Scientist: A tryptophan on a strand, neighbored by helices and loops, marks this site on an E2F/DP family winged-helix DNA-binding domain-containing protein from Otomorpha.

The target sequence is: THTHTTEPHFAWHYRCDVSLWKLTKRFMELFCMAPDGILDLKEATQKLGTHKRRVYDITNVLFGIDVIQKESANKIKWS

The starting nanobody, numbered sequentially along its chain, is: QVQLQESGGGLVQPGGSLRLSCAASGTTSKHSLMGWYRQAPGKERELVASILGSFMTFYAESVEGRFTISRDNVKNTLYLQMNSLKPEDTAMYYCRDNPRNSWGQGTQVTVSS

Here is the predicted structure of the unmutated complex.
């Protein structure tokens, strides 16, 4: 699957980890498609084919900007 | 709660363009996730595009490069610019405020020669 951003200045992007950017895009797609707005992080980790630490790196940023909140153990929802 | 109202759909020829609008009323956050989804007859609803805040955007592969999502936080309005339209883009298009799990009523887009 091929994913692009639409409007960033790209001077810094040629030094970025493309797989992290792709991982974040895939994570957001999973969350966007959750019909109840709740995402299970264990399922997300499995579907993304990645280590849980990378999923937590994504969610820690989202927690830090206050756009998600903990629903229960391993489950998050949009704020 | 938030109320969402889509507009801008219609009948257009292949290769044409449309701009969808989604007016939001009620309490929203300029940092919240909003998106456009579509559903063709007999198919499951699918994500078309989403935007987090005013800046971070995500697109379905089938529309990448042809559609652009944007939002105007002053007018509290979400947009979808749809260029180079194809018959397979024919669907009911829905706006969603993801945190509140709120959906609009939909606007029909029909691409036909």
């Amino acid at each position: 699957t091929h994913t692009h951003t639409t409007e960033p200045h790209f001077a810094w992007h040629y030094r970025c980890d493309v797989s992290l950017w792709k991982l974040t895009k895939r994570f957001m797609e999973l969350f966007c498609m959750a019909p109840d707005g709740i995402l299970d992080l264990k399922e997300a980790t499995q579907k993304l084919g990645t280590h849980k630490r990378r999923v937590y790196d994504i969610t820690n940023v989202l927690f830090g900007i206050d756009v998600i909140q903990k629903e229960s153990a391993n489950k998050i929802k949009w704020s | 709660q938030v109320q969402l109202q889509e507009s801008g759909g219609g009948l257009v020829q292949p290769g044409g363009s449309l701009r969808l609008s989604c007016a939001a009323s009620g309490t929203t956050s300029k940092h919240s996730l909003m998106g456009w989804y579509r559903q063709a007859p007999g198919k499951e609803r699918e994500l078309v595009a989403s935007i987090l805040g005013s800046f971070m955007t995500f697109y379905a592969e089938s529309v990448e490069g042809r559609f652009t999502i944007s939002r105007d936080n002053v007018k509290n309005t979400l947009y979808l610019q749809m260029n180079s339209l194809k018959p397979e883009d024919t669907a009911m298009y829905y706006c969603r405020d993801n945190p509140r799990n709120s959906w609009g009523q939909g606007t029909q887009v029909t691409v036909s020669s």

How do they meet?

Colleague: The structures and every shift in binding come from computation, with no measurement to confirm them. That tryptophan, target Trp78, lies against binder Leu33 and Pro99. The binder's framework residues Tyr37 and Leu47 cover the target helix around Cys32 and Met33, while its Arg96 hydrogen-bonds to the backbone where that helix runs into a loop. Each design is compared with the parent, meaning the best so far.

Scientist: What does L33I/P99W do, in CDR1 and CDR3?

Colleague: It ranks lower and is dropped. Leu33 originally touches target Cys32 and Trp78, and Pro99 touches Trp78 and Ser79. The new design cannot be placed reliably, so its contacts are unknown, and neither replacement can be blamed alone.

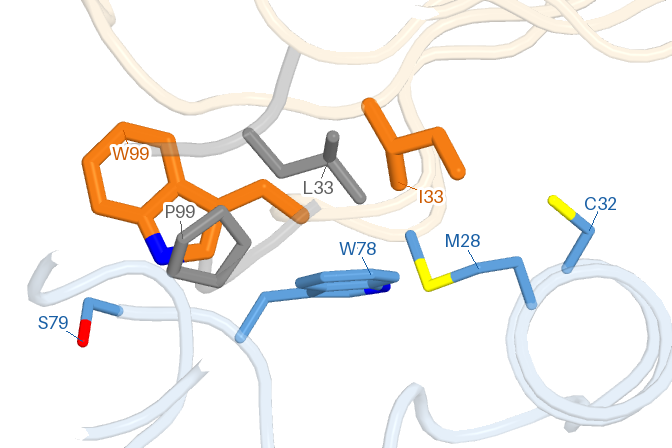
L33I/P99W, with old side chains in gray, new ones in orange, and target Met28, Cys32, Trp78 and Ser79 in blue. The close-ups each come from a single predicted structure, whose polar contacts are dashed; the text follows the consensus of the predictions, so the two can differ.

Scientist: And L33V by itself?

Colleague: It is predicted to bind more tightly and becomes the parent. Valine keeps target Trp78 but gives up Cys32. The nanobody shifts, bringing its Tyr37 against Cys32 and its Phe58 against target Trp21 and Thr24. The shorter side chain may let neighboring residues settle closer.

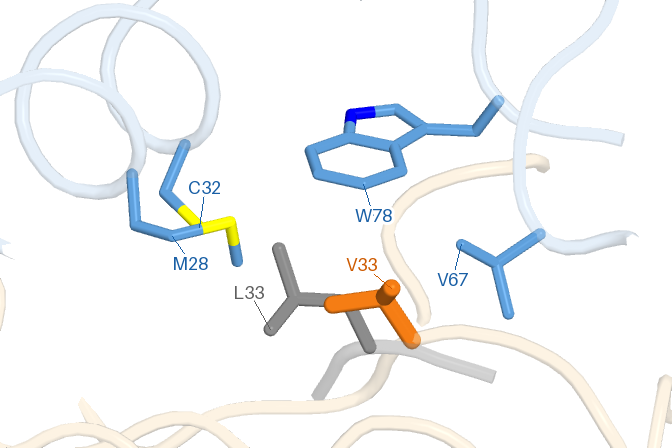
L33V beside target Met28, Cys32, Val67 and Trp78.

Scientist: What about T57V in CDR2?

Colleague: Predicted binding is essentially unchanged, so the parent stays. Both side chains only graze target Trp21, which suggests little depends on having a hydroxyl or a methyl here.

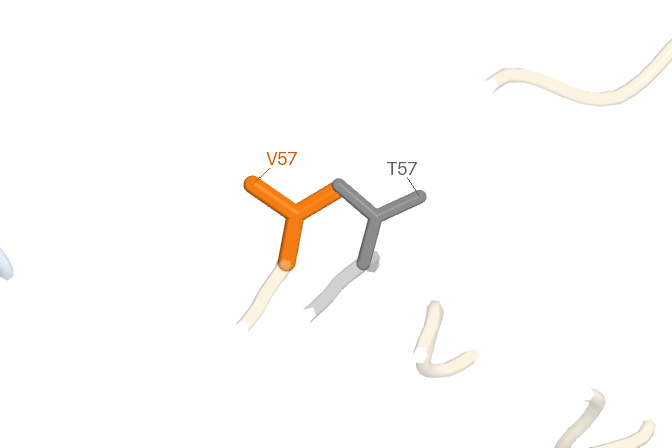
T57V, with no target residue near enough to draw.

Scientist: How does P99V fare?

Colleague: It is predicted to be beneficial and is carried forward. Proline rests on target Trp78 and Ser79, valine here on Ser79 alone, while binder Arg96 gains a hydrogen bond to the backbone of target Pro35. Removing proline's ring may let CDR3 adjust.

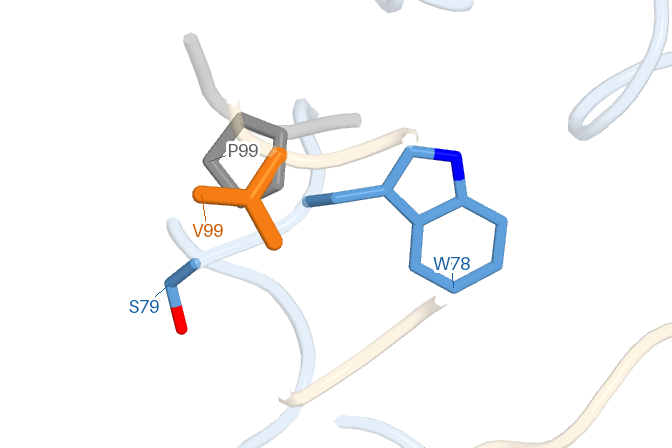
P99V beside target Trp78 and Ser79.

Scientist: What happens with Y59F in CDR2?

Colleague: It is predicted to be neutral and is not kept. Either residue makes a backbone hydrogen bond to target Lys25, which needs no tyrosine hydroxyl. Binder Val33 picks up target Val67, without evident benefit.

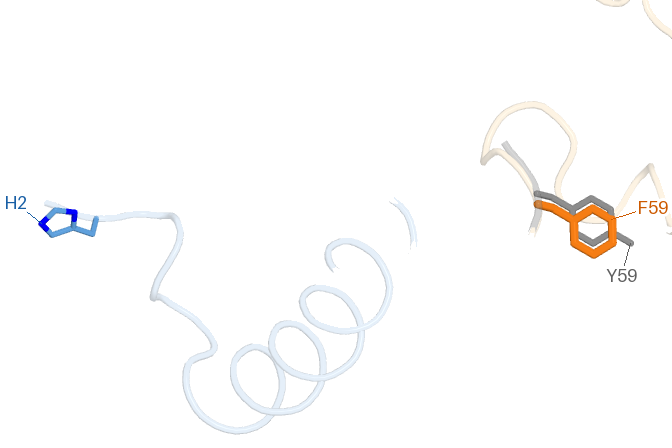
Y59F near target His2.

Scientist: And G53R, in the same loop?

Colleague: Predicted binding is improved, making this the parent. Glycine scarcely reaches target Val67. Arginine lies against it, hydrogen-bonds to the backbone of Ile65 and Asp66, and forms a salt bridge with Asp66. Binder Val33 also gains contact with Val67. A long, positive hydrogen-bond donor plausibly suits this acidic turn at the end of a helix.

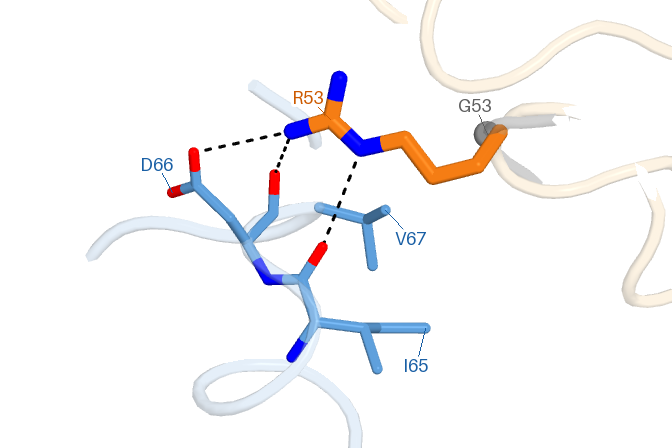
G53R beside target Ile65, Asp66 and Val67.

Scientist: What does R96H do in CDR3?

Colleague: It is predicted to bind far more weakly, so arginine stays. Arg96 hydrogen-bonds to the backbone of target Cys32, Ala34 and Pro35, whereas histidine holds no lasting contact, probably for lack of reach. Binder Ser32 and Asn101 also lose their bonds to the target backbone, and Val99 loses the contact with target Trp78 that it has in this parent.

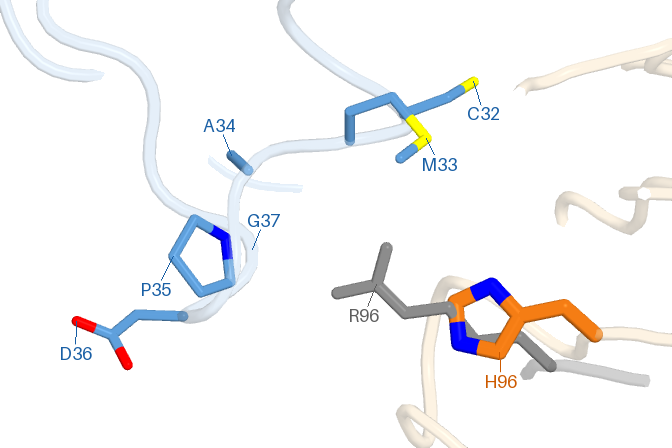
R96H beside the target stretch from Cys32 to Gly37.

Scientist: What about F58R in CDR2?

Colleague: That design ranks far lower and is discarded. Phe58 rests against target Thr24 and Met28, and with arginine no dependable arrangement emerges. This helix face may need a hydrophobic partner, since burying a charge is costly.

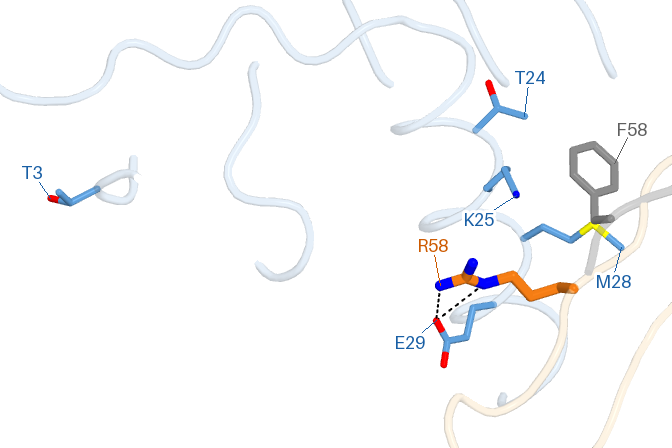
F58R among target Thr3, Thr24, Lys25, Met28 and Glu29.

Scientist: How does R53Y compare?

Colleague: It is predicted to be strongly deleterious, and the parent stands. Tyrosine still touches target Val67 but loses the salt bridge to Asp66 and the backbone bonds to Ile65 and Asp66. Binder Ser32, Val33 and Met56 lose contacts too. Bulk apparently cannot substitute for arginine's polar interactions.

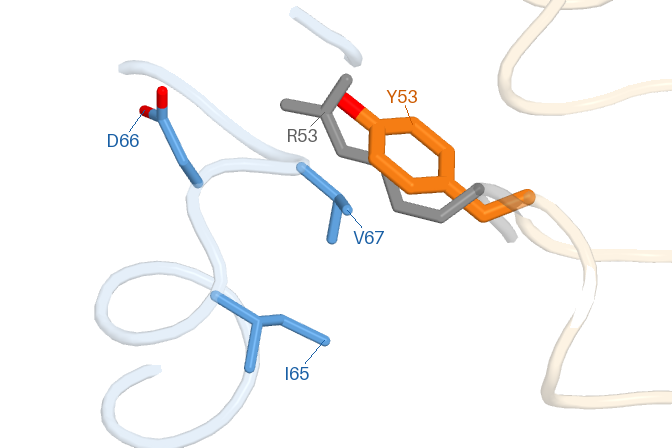
R53Y beside target Ile65, Asp66 and Val67.

Scientist: And R96V?

Colleague: Predicted binding is greatly reduced, so it is dropped. Valine's side chain cannot donate arginine's hydrogen bonds and finds no stable contact. Binder Val99 and Asn101 let go of target Trp78 and Pro35, and a new contact between binder Leu47 and target Glu29 does not compensate.

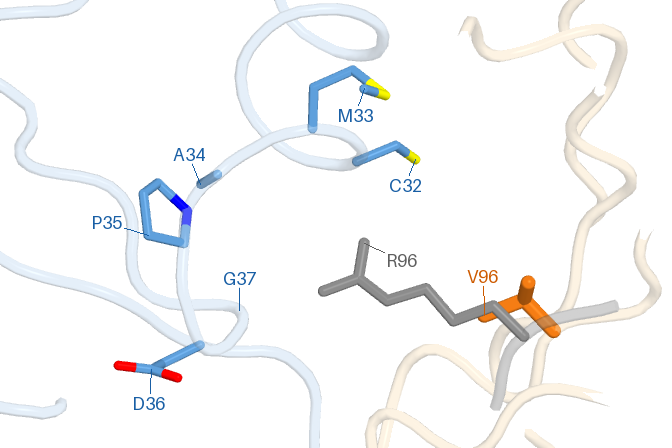
R96V with target Cys32 through Gly37.

Scientist: What of R96I?

Colleague: This too is predicted to be very harmful, and Arg96 remains. Isoleucine forfeits the same backbone bonds, the Val99 and Asn101 contacts go again, and binder Leu47 leaves target Met33. Extra hydrophobic bulk seems no help where backbone carbonyls need donors.

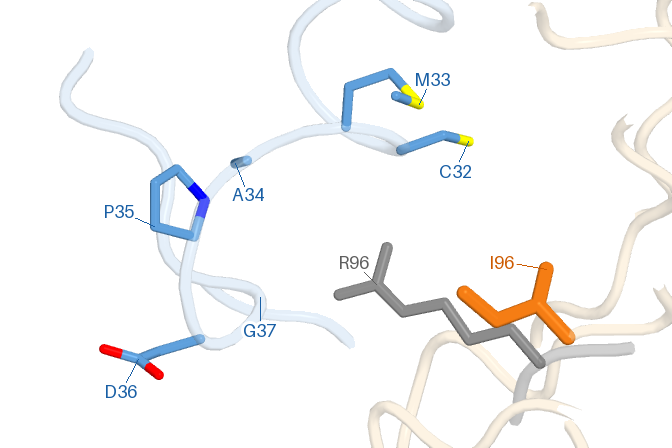
R96I near target Cys32 through Gly37.

Scientist: What if V99P restores the proline?

Colleague: It ranks about level, so valine stays. Both residues touch target Trp78 and Ser79, although with proline, binder Arg96 and Asn101 lose their bonds to target Pro35. Valine's earlier advantage may therefore depend on the surrounding sequence, which now includes Arg53.

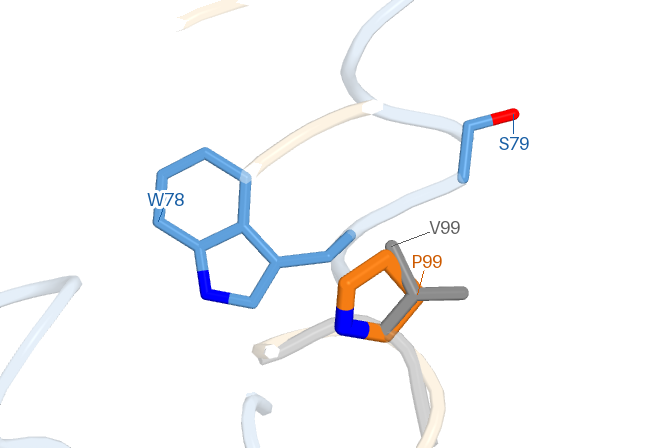
V99P beside target Trp78 and Ser79.

Scientist: What does Y59A do?

Colleague: It is predicted to be harmless, with no gain to carry forward. Tyrosine only brushes target His2 and Lys25 in this parent, and alanine makes a backbone hydrogen bond to Lys25. Binder Ser32 loses its bond to target Ser79, but the ring appears dispensable.

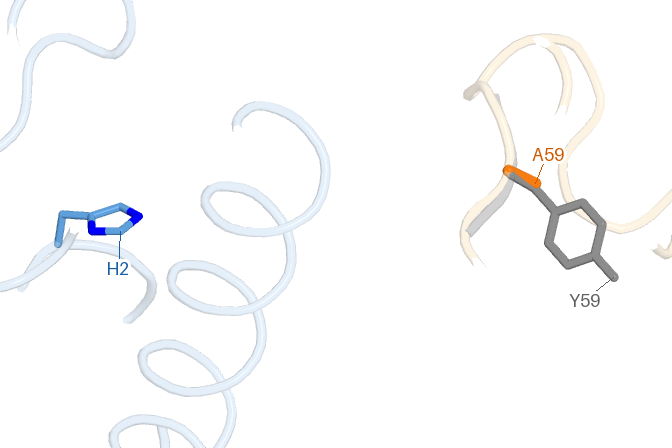
Y59A near target His2.

Scientist: And F55G in CDR2?

Colleague: It is predicted to bind more weakly and is set aside. Neither residue has a persistent target contact, so direct contacts do not explain this. Glycine may loosen the loop: binder Arg53 trades its contact with target Val67 for a bond to the Ser79 backbone, amid other rearrangements.

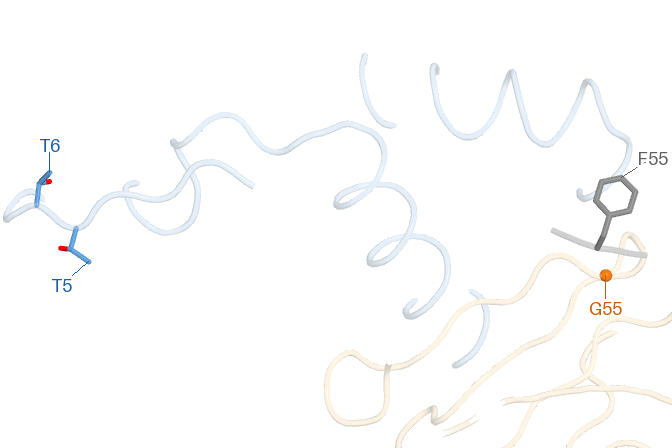
F55G near target Thr5 and Thr6.

Scientist: How about R53G/F55I?

Colleague: The pair ranks lower, leaving the parent in place. Glycine gives up arginine's hold on target Ile65, Asp66 and Val67, and position 55 still makes no stable contact. Binder Leu47 and Leu52 gain target Glu29 and Trp78, respectively. Losing arginine is a plausible cause, but the effect of F55I is not isolated.

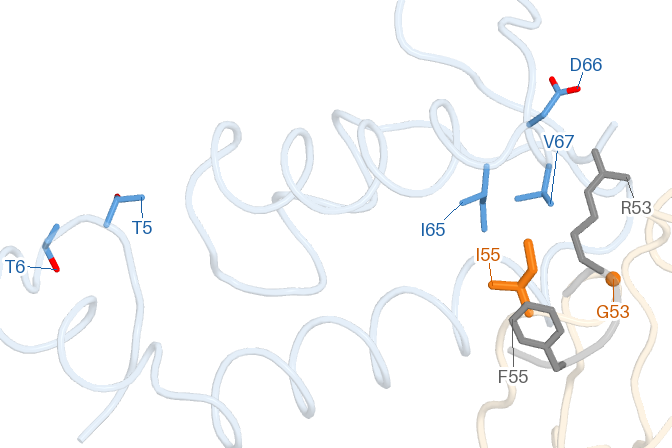
R53G/F55I with target Thr5, Thr6, Ile65, Asp66 and Val67.

Scientist: What happens with M56P/N101V, in CDR2 and CDR3?

Colleague: Predicted binding is improved, and this becomes the parent. Proline loses methionine's contact with target Ile65, while valine exchanges asparagine's bond to the Pro35 backbone for packing against Asp36. Binder Leu47 and Phe58 both gain target Glu29, though Val33, Leu52 and Phe58 lose target Val67, Met28 and Thr24, respectively. The interface may seat better overall, but neither replacement can take the credit alone.

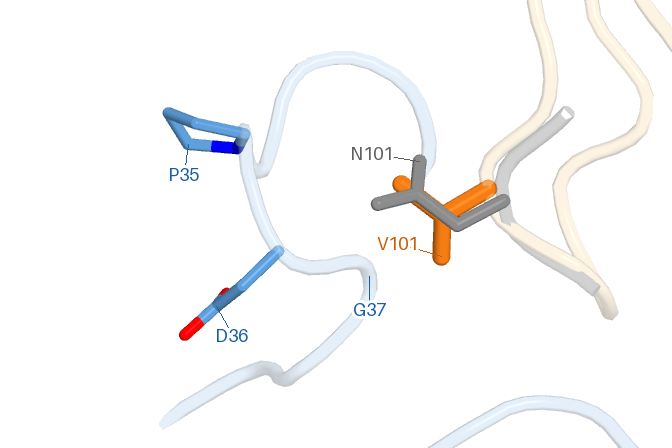
N101V beside target Pro35, Asp36 and Gly37.

Scientist: And V33P in CDR1?

Colleague: It is predicted to be highly deleterious, so valine is retained. Both residues touch target Trp78. Elsewhere, binder Leu52 and Val99 lose target Val67 and Ser79, while Phe55 gains Met28. These changes hardly explain so large a drop; proline's rigid ring and missing amide hydrogen may distort the backbone.

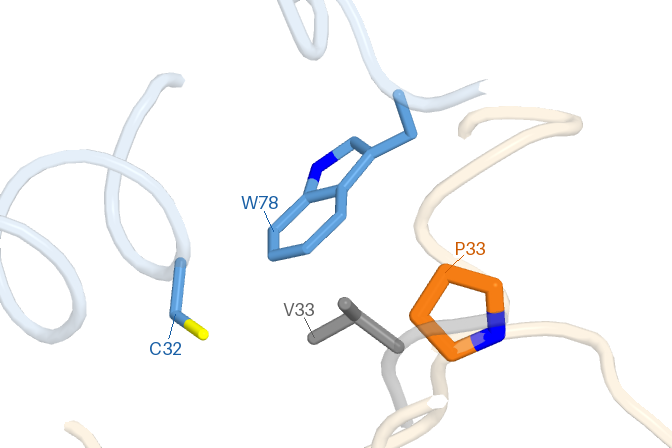
V33P beside target Cys32 and Trp78.

Scientist: Which design is best overall?

Colleague: The one carrying L33V/G53R/M56P/P99V/N101V. It ranks far higher than the start, and its interface is predicted with confidence.

Its sequence is: QVQLQESGGGLVQPGGSLRLSCAASGTTSKHSVMGWYRQAPGKERELVASILRSFPTFYAESVEGRFTISRDNVKNTLYLQMNSLKPEDTAMYYCRDNVRVSWGQGTQVTVSS

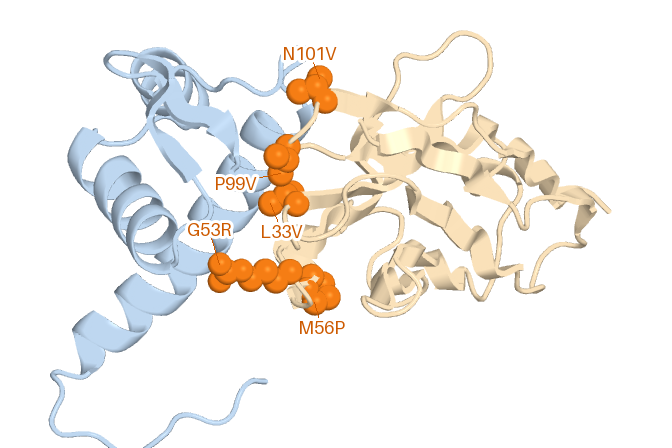
The whole final complex, with the target in pale blue, the binder in pale orange and side chains that differ from the start as orange spheres.

Scientist: So what does this target want from a binder?

Colleague: The predictions favor long hydrogen-bond donors around a hydrophobic center. Binder Arg96 reaches the backbone of target Cys32, Ala34 and Pro35. Arginine is also favored at 53, although the final model keeps only its bond to the target Ile65 backbone, so the salt bridge may not be essential.

In the center, they favor binder Val33 against target Trp78, valine or proline at 99 beside it, and Phe58 along the target helix at Lys25 and Glu29. Binder Tyr37 and Leu47 cover target Cys32 and Met33, and binder Glu64 pairs with target Lys25, though no replacement tests these. The binder's Pro56 and Val101 are favored as a pair, while positions 57 and 59 tolerate the replacements tried.

The predictions argue against shorter side chains at 96, tyrosine at 53, arginine at 58, proline at 33 and glycine at 55, even though that last position has no stable target contact in the final design.